Mutating a nanobody against a Bacteroidota acetyltransferase

The target was an acetyltransferase from Bacteroidota.

Target sequence: MKTAKELMLASEPYRAMGKELFEDRQYAKEELYKYNSLAPSKIKERNQIIKKLFAKTGSRLFIEPPFRCDYGYNIEIGDNFYANYNCTILDGAKVSIGENVMFAPNVSLFTAGHPIHATPRNEGVGICLSYYYRRQCMDRR

Starting nanobody, numbered sequentially along the chain: QVQLVESGGALVQPGGSLRLSCAASGFTLSEYLMRWYRQAPGKEREWVAGMYINGSVTSYEDSVKGRFTISRDDARNTVYLQMNSLKPEDTAVYYCNVQAGRDYWGQGTQVTVSS

The two are predicted to dock like this:
Amino acid sequence: MKTAKELMLASEPYRAMGKELFEDRQYAKEELYKYNSLAPSKIKERNQIIKKLFAKTGSRLFIEPPFRCDYGYNIEIGDNFYANYNCTILDGAKVSIGENVMFAPNVSLFTAGHPIHATPRNEGVGICLSYYYRRQCMDRR
Amino acid sequence: QVQLVESGGALVQPGGSLRLSCAASGFTLSEYLMRWYRQAPGKEREWVAGMYINGSVTSYEDSVKGRFTISRDDARNTVYLQMNSLKPEDTAVYYCNVQAGRDYWGQGTQVTVSS
């Protein structure tokens, strides 16, 4: 029997409320608390936190605080990624962001148990629904 | 290079105690989520214990709570699992894990609890 994390990484149905994934979300929250509390001049320190959390990044990135994600390790970004203020990525499934992508303020990516590829606009990105995550996406209104 | 090396696995009698060690290199333990997992013969790997926030937050799988204690020694860059009141169902290969953008695993250490 696979753990909830192993099921999530394999894109299989999983329960997000167990202790393992709760602990992963708490760890990401602690790191992002630090991220969002750093002075504006601490660009290197913010980038180091992102490179620590994300599964993959390019060499150049800039994410304006505040930033939130559930896990971090389900997120891969290409080179020259920019995200403006208030970006939220609920990465309960894989999120792949390509090269040279720029997010406007208030972009939200909500996975629904399936990978998404983001090409967001200045408005918030629409909800990605899957039958494995429908409850979570609907509760986020 | 991140490297995790477990040690301390042994054959012990039911009710006995054992301490596992996981020596880490290539990163500073206190900055990461450190975990123990175990895998019994013919079963999937299962989470056992976790520790983060410089060791101030610990959590345990229900079947080991009160019997197992995760801890660390920052000077030795080592995490421990103290296992007390061991039962036959604790027989498994025990793995150390760190999450740092991806999961890193040690090779595991065998714990066998039998009379």

All structures and binding outcomes here were computed rather than measured.

1. E31K, R35H and Q99N went into the starting nanobody, the initial baseline. Its Glu31 made backbone hydrogen bonds to target Tyr27 and Lys52, Arg35 gripped Glu20 and formed salt bridges with Glu23 and Asp24, and Gln99 rested on Tyr73. With these mutations introduced, the prediction was far looser binding. No reliable pose emerged. Losing arginine's charge at an acidic patch was a plausible cause, although the three effects could not be separated.

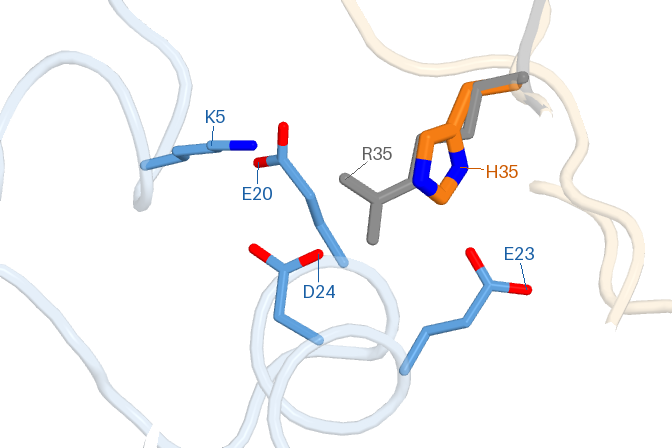
R35H overlaid on the baseline pose near target Lys5, Glu20, Glu23 and Asp24, with the old side chain gray, the new one orange and target residues blue. Throughout, dashed lines are the polar contacts of just the one model drawn; the text follows the consensus of the predictions, so the two can differ.

2. Y52H and G101E changed CDR2 and CDR3 together. Binder Tyr52 lay against target Glu23, Gln26 and Tyr27, while Gly101 shared a backbone-to-backbone hydrogen bond with target Lys52. The variant was predicted to come out far behind the baseline. Its placement was uncertain, but histidine offers less packing surface, and glutamate may not have fitted where glycine approached the target so closely.

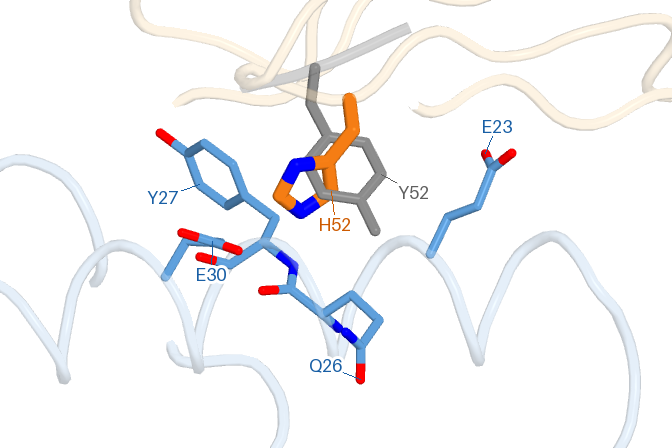
Y52H beside target Glu23, Gln26, Tyr27 and Glu30.

3. G101L alone replaced the binder glycine that bonded to the backbone of target Lys52. Relative to the baseline, it lowered predicted affinity sharply. The complex could not be modelled with confidence. Glycine permits close approach and unusual backbone angles, and this contact probably needed one or both.

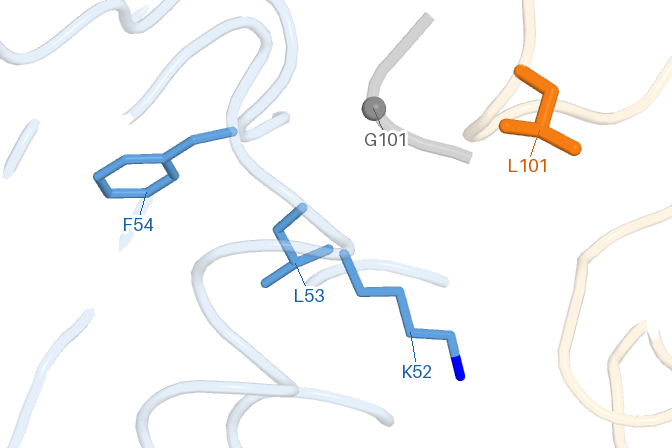
G101L overlaid on the baseline pose near target Lys52, Leu53 and Phe54.

4. R102K and D103E were charge-preserving mutations in CDR3, where Arg102 had no consistent partner and Asp103 formed a salt bridge with target Lys5. Introducing them gave tighter predicted binding, and both joined the baseline. Lys102 just grazed target Ala55, and Glu103 kept the salt bridge. The longer acid may have reached Lys5 more comfortably, but the contacts changed too little to explain the gain or credit either mutation.

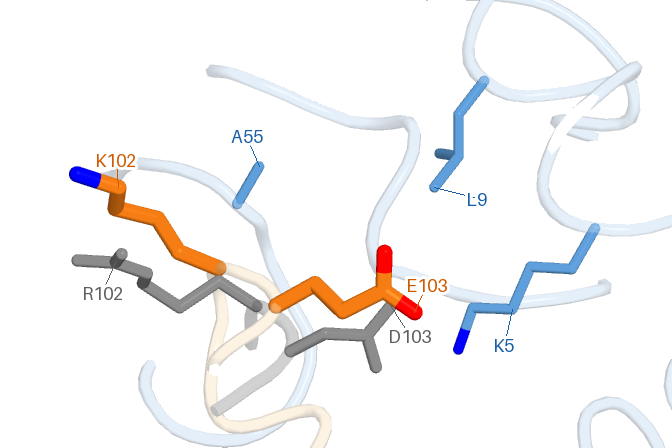
D103E and R102K with target Lys5, Leu9 and Ala55.

5. G50F and G101D replaced two binder glycines: Gly50 in CDR2, which brushed target Glu23, and Gly101, the backbone partner of target Lys52. In the calculations, this pair finished far behind the baseline. There was no dependable pose to inspect. Phenylalanine might have crowded Glu23, but after G101L, losing Gly101 seemed explanation enough.

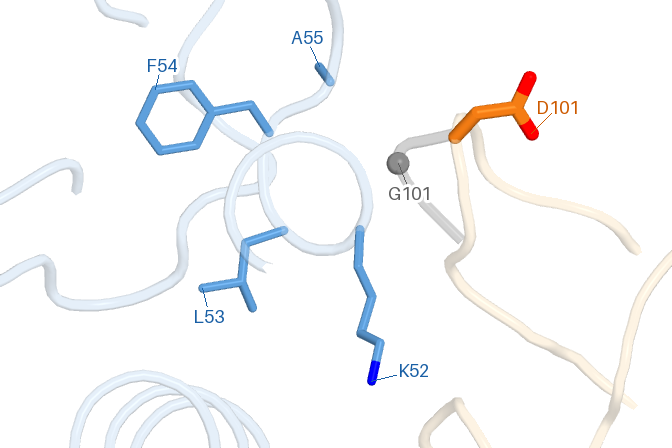
G101D overlaid on the baseline pose near target Lys52, Leu53, Phe54 and Ala55.

6. Y32D and G101H altered two contacts with target Lys52, the packing of Tyr32 in CDR1 and the backbone bond from Gly101. Computed affinity fell far below the baseline. No clear binding mode was found. Aspartate might look like a natural partner for lysine, but any attraction apparently could not make up for removing both the ring and the glycine.

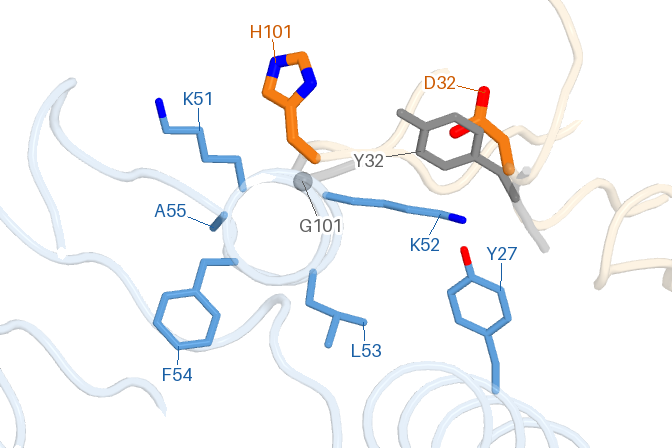
G101H and Y32D with target Tyr27 and Lys51 through Ala55.

7. E31F and E103F exchanged two binder acids for aromatic rings. Glu31 had backbone hydrogen bonds to target Tyr27 and Lys52, and Glu103 paired with target Lys5. With both introduced, binding was expected to be much looser. The model gave no trustworthy arrangement. Phenylalanine cannot form a salt bridge, and removing negative charge near two target lysines probably hurt, though either site could have dominated.

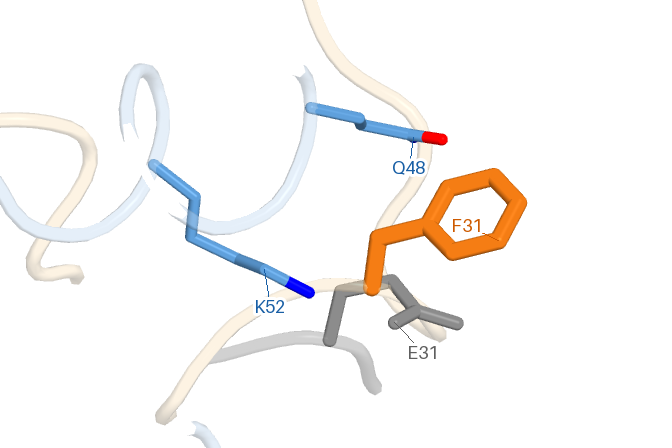
E31F near target Gln48 and Lys52.

8. Y32L put a leucine in place of the binder tyrosine lying against target Lys52. It was predicted to trail the baseline. Leu32 still touched Lys52, and binder Arg45 gained a salt bridge with target Glu6. However, binder Glu31 lost its backbone bond to Lys52, and framework Trp47 lost contact with target Glu20. The flat ring may therefore have helped seat the nanobody in a way that a branched side chain could not.

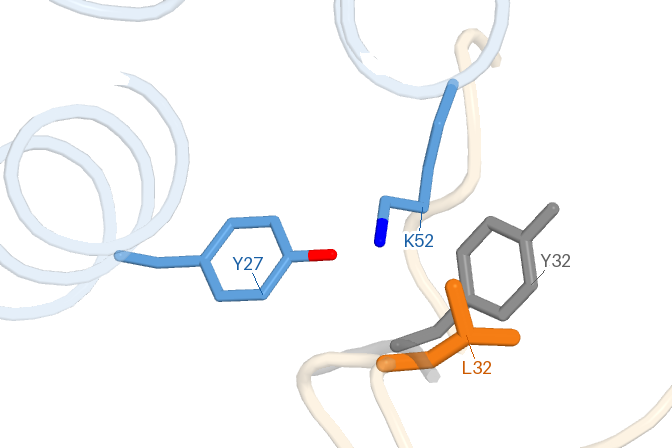
Y32L with target Tyr27 and Lys52.

9. Y32L was next combined with its CDR1 neighbor L33V. In the baseline, Tyr32 met target Lys52, and Leu33 nestled against target Glu23, Asp24 and Tyr27. Together the mutations cut predicted affinity steeply, leaving no convincing pose. Because Y32L alone had cost less, L33V appeared to add to the damage, perhaps because valine was too short to reach the target helix.

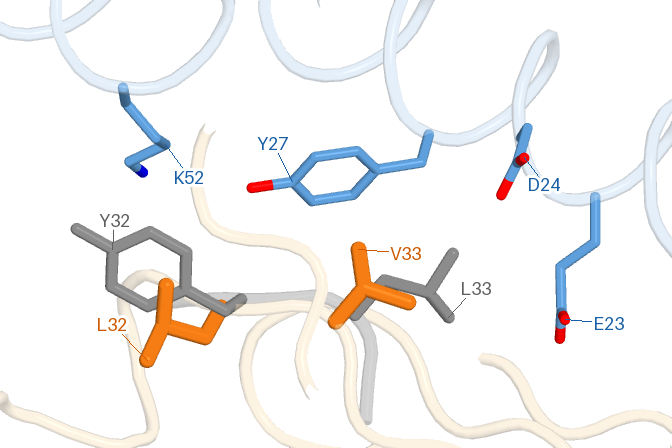
L33V and Y32L overlaid on the baseline pose near target Glu23, Asp24, Tyr27 and Lys52.

10. Q99R placed a positive charge in CDR3, where Gln99 hydrogen-bonded to target Lys5 and leaned on Tyr73. Introducing it led to looser predicted binding. Arg99 nevertheless kept the Tyr73 contact and gained salt bridges with target Glu20 and Asp24, and binder Arg35 was no longer near the like charge of Lys5. Against that, the hydrogen bond to Lys5 disappeared and binder Tyr52 came off target Tyr27. Those losses may have outweighed extra bridges to a patch that Arg35 already served.

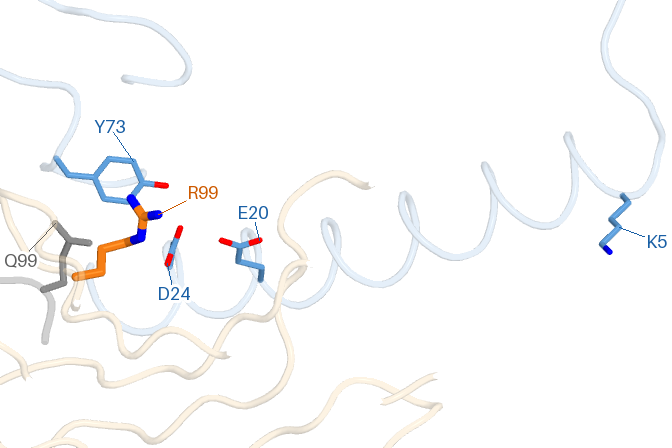
Q99R among target Lys5, Glu20, Asp24 and Tyr73.

11. A100G removed a methyl group from a CDR3 residue that only skimmed target Lys52. The variant came out ahead in the prediction and became the baseline. Gly100 lightly touched target Lys52, Leu53 and Tyr73, and binder Lys65 no longer sat near the like charge of target Lys19. A second glycine beside Gly101 may have let the loop settle more easily against the target.

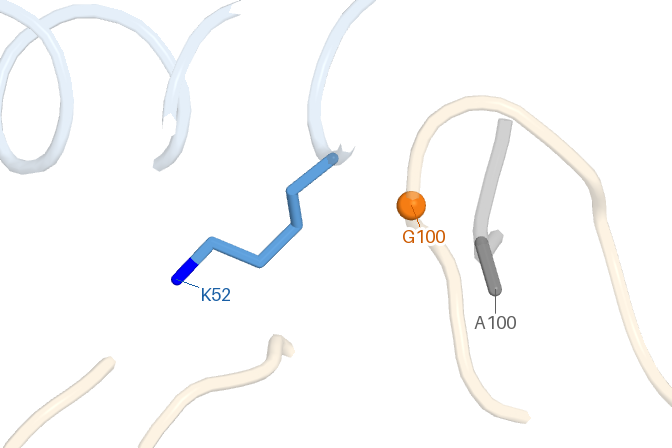
A100G next to target Lys52.

12. E31Q and Y52S neutralized one binder residue and shortened another. At this stage Glu31 made a backbone hydrogen bond to target Tyr27, and Tyr52 covered target Glu23 and Gln26. Compared with the baseline, the pair reduced modelled affinity. Gln31 made only glancing contact with target Tyr27, Glu31 and Lys52, Ser52 had no lasting contact, and binder Lys65 was back near target Lys19. Lost packing and the missing hydrogen bond could both have contributed.

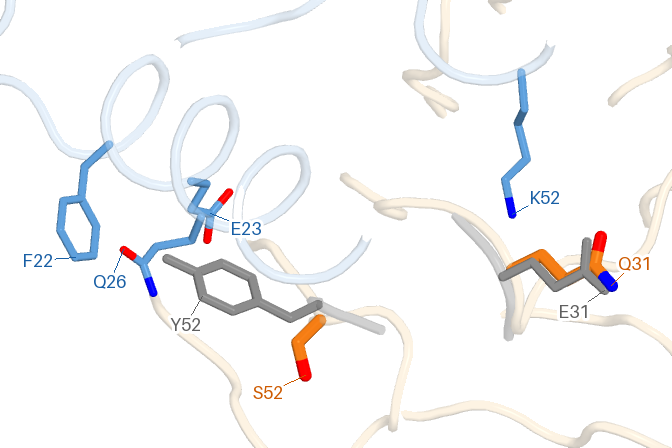
E31Q and Y52S with target Phe22, Glu23, Gln26 and Lys52.

13. L29V in CDR1 and N54S in CDR2 changed residues with no stable contact with the target. Once they were introduced, predicted binding tightened, and both were carried forward. Neither new residue engaged the target, so the contacts did not explain the gain. Binder Lys65 also returned to the vicinity of target Lys19, suggesting that this repulsion was not decisive.

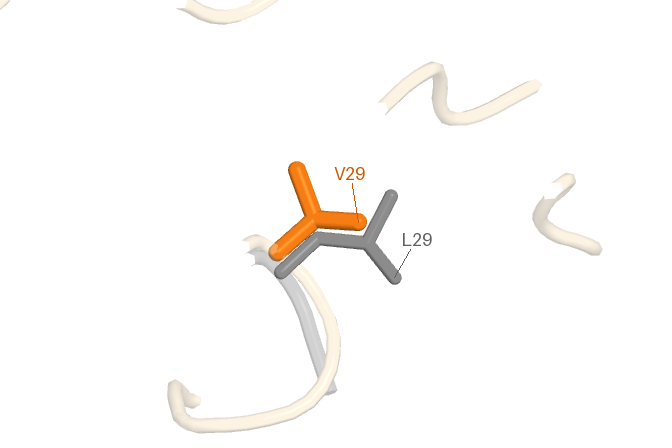
L29V, with no target residue close enough to be drawn.

14. Y32R and G100K added two positive charges to the binder. Tyr32 had rested on target Lys52, and Gly100 had brushed target Lys52, Leu53 and Tyr73. The variant was predicted to fall far behind the baseline, and its pose was unresolved. Repulsion from Lys52, loss of the ring and crowding in CDR3 were all plausible causes.

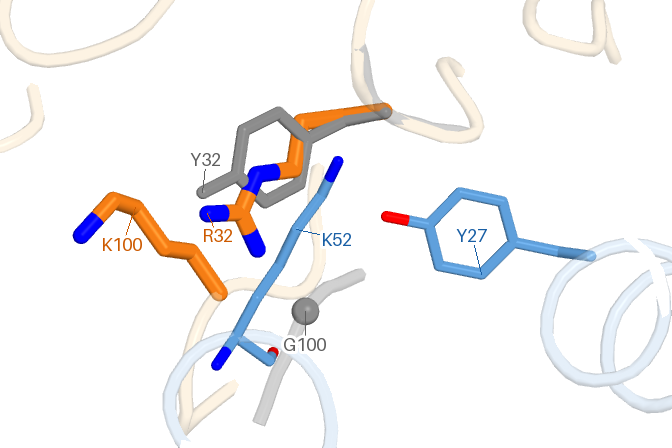
Y32R and G100K overlaid on the baseline pose near target Tyr27 and Lys52.

15. Y52L, I53Q and Q99R were made together. Binder Tyr52 then contacted target Gln26, Tyr27 and Glu30, Ile53 touched Glu30, and Gln99 engaged Lys5 and Tyr73. Against the baseline, the trio raised predicted affinity and was kept. Leu52 still lay on Gln26 and Tyr27. Gln53 pressed against Tyr27 and Glu30 and hydrogen-bonded to target Glu31 and the Tyr27 backbone, while Arg99 touched only Tyr73. Elsewhere, binder Trp47 gained packing and a hydrogen bond with target Glu23, and Arg35 was no longer close to Lys5. Binder Glu31 lost its bond to Tyr27, and Leu33 came off Asp24. Glutamine's fit to this polar helix surface was an attractive explanation, especially as Q99R alone had been unfavorable earlier, but no variant isolated it.

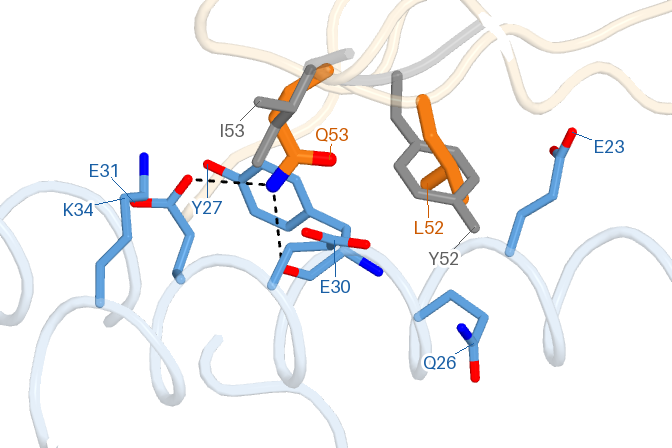
Y52L and I53Q with target Glu23, Gln26, Tyr27, Glu30, Glu31 and Lys34.

Variant 15 was the best design overall and was predicted to bind far better than the start. It carried L29V, Y52L, I53Q, N54S, Q99R, A100G, R102K and D103E.

Final sequence: QVQLVESGGALVQPGGSLRLSCAASGFTVSEYLMRWYRQAPGKEREWVAGMLQSGSVTSYEDSVKGRFTISRDDARNTVYLQMNSLKPEDTAVYYCNVRGGKEYWGQGTQVTVSS

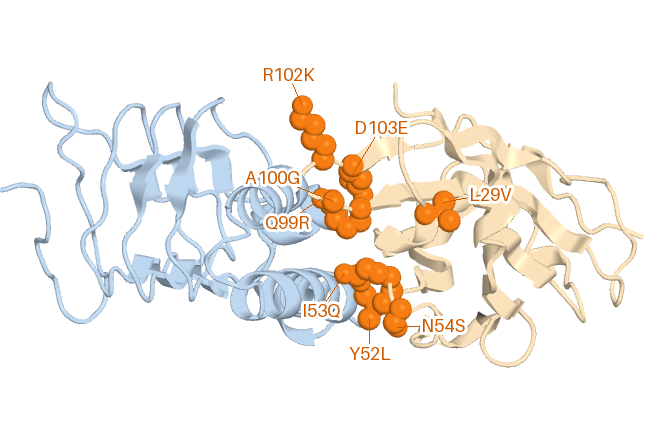
The final complex, with the target pale blue, the binder pale orange and side chains that differ from the start as orange spheres.

Around target Lys52, the predictions favored tyrosine at binder position 32 and glycines at 100 and 101, with backbone hydrogen bonds coming from positions 31 and 101. At the acidic patch of target Glu20, Glu23 and Asp24, they favored keeping positively charged Arg35 and hydrophobic Leu33. Binder Tyr37, Trp47 and Ser59 added hydrogen bonds there, and Tyr60 and Asp62 held target Lys19, although these five were never varied. Farther along the helix, from target Gln26 to Glu31, the preferred design had a hydrophobic side chain at binder position 52 and a hydrogen-bonding one at 53.

The predictions argued most consistently against replacing binder Gly101 or Tyr32. Shortening Leu33, putting serine at 52, or removing the charges of Arg35, Glu31 or Glu103 also looked risky, though each was tried only in combination. At position 99, both glutamine and arginine reached target Tyr73, and extra salt bridges from that site were not enough to improve predicted binding.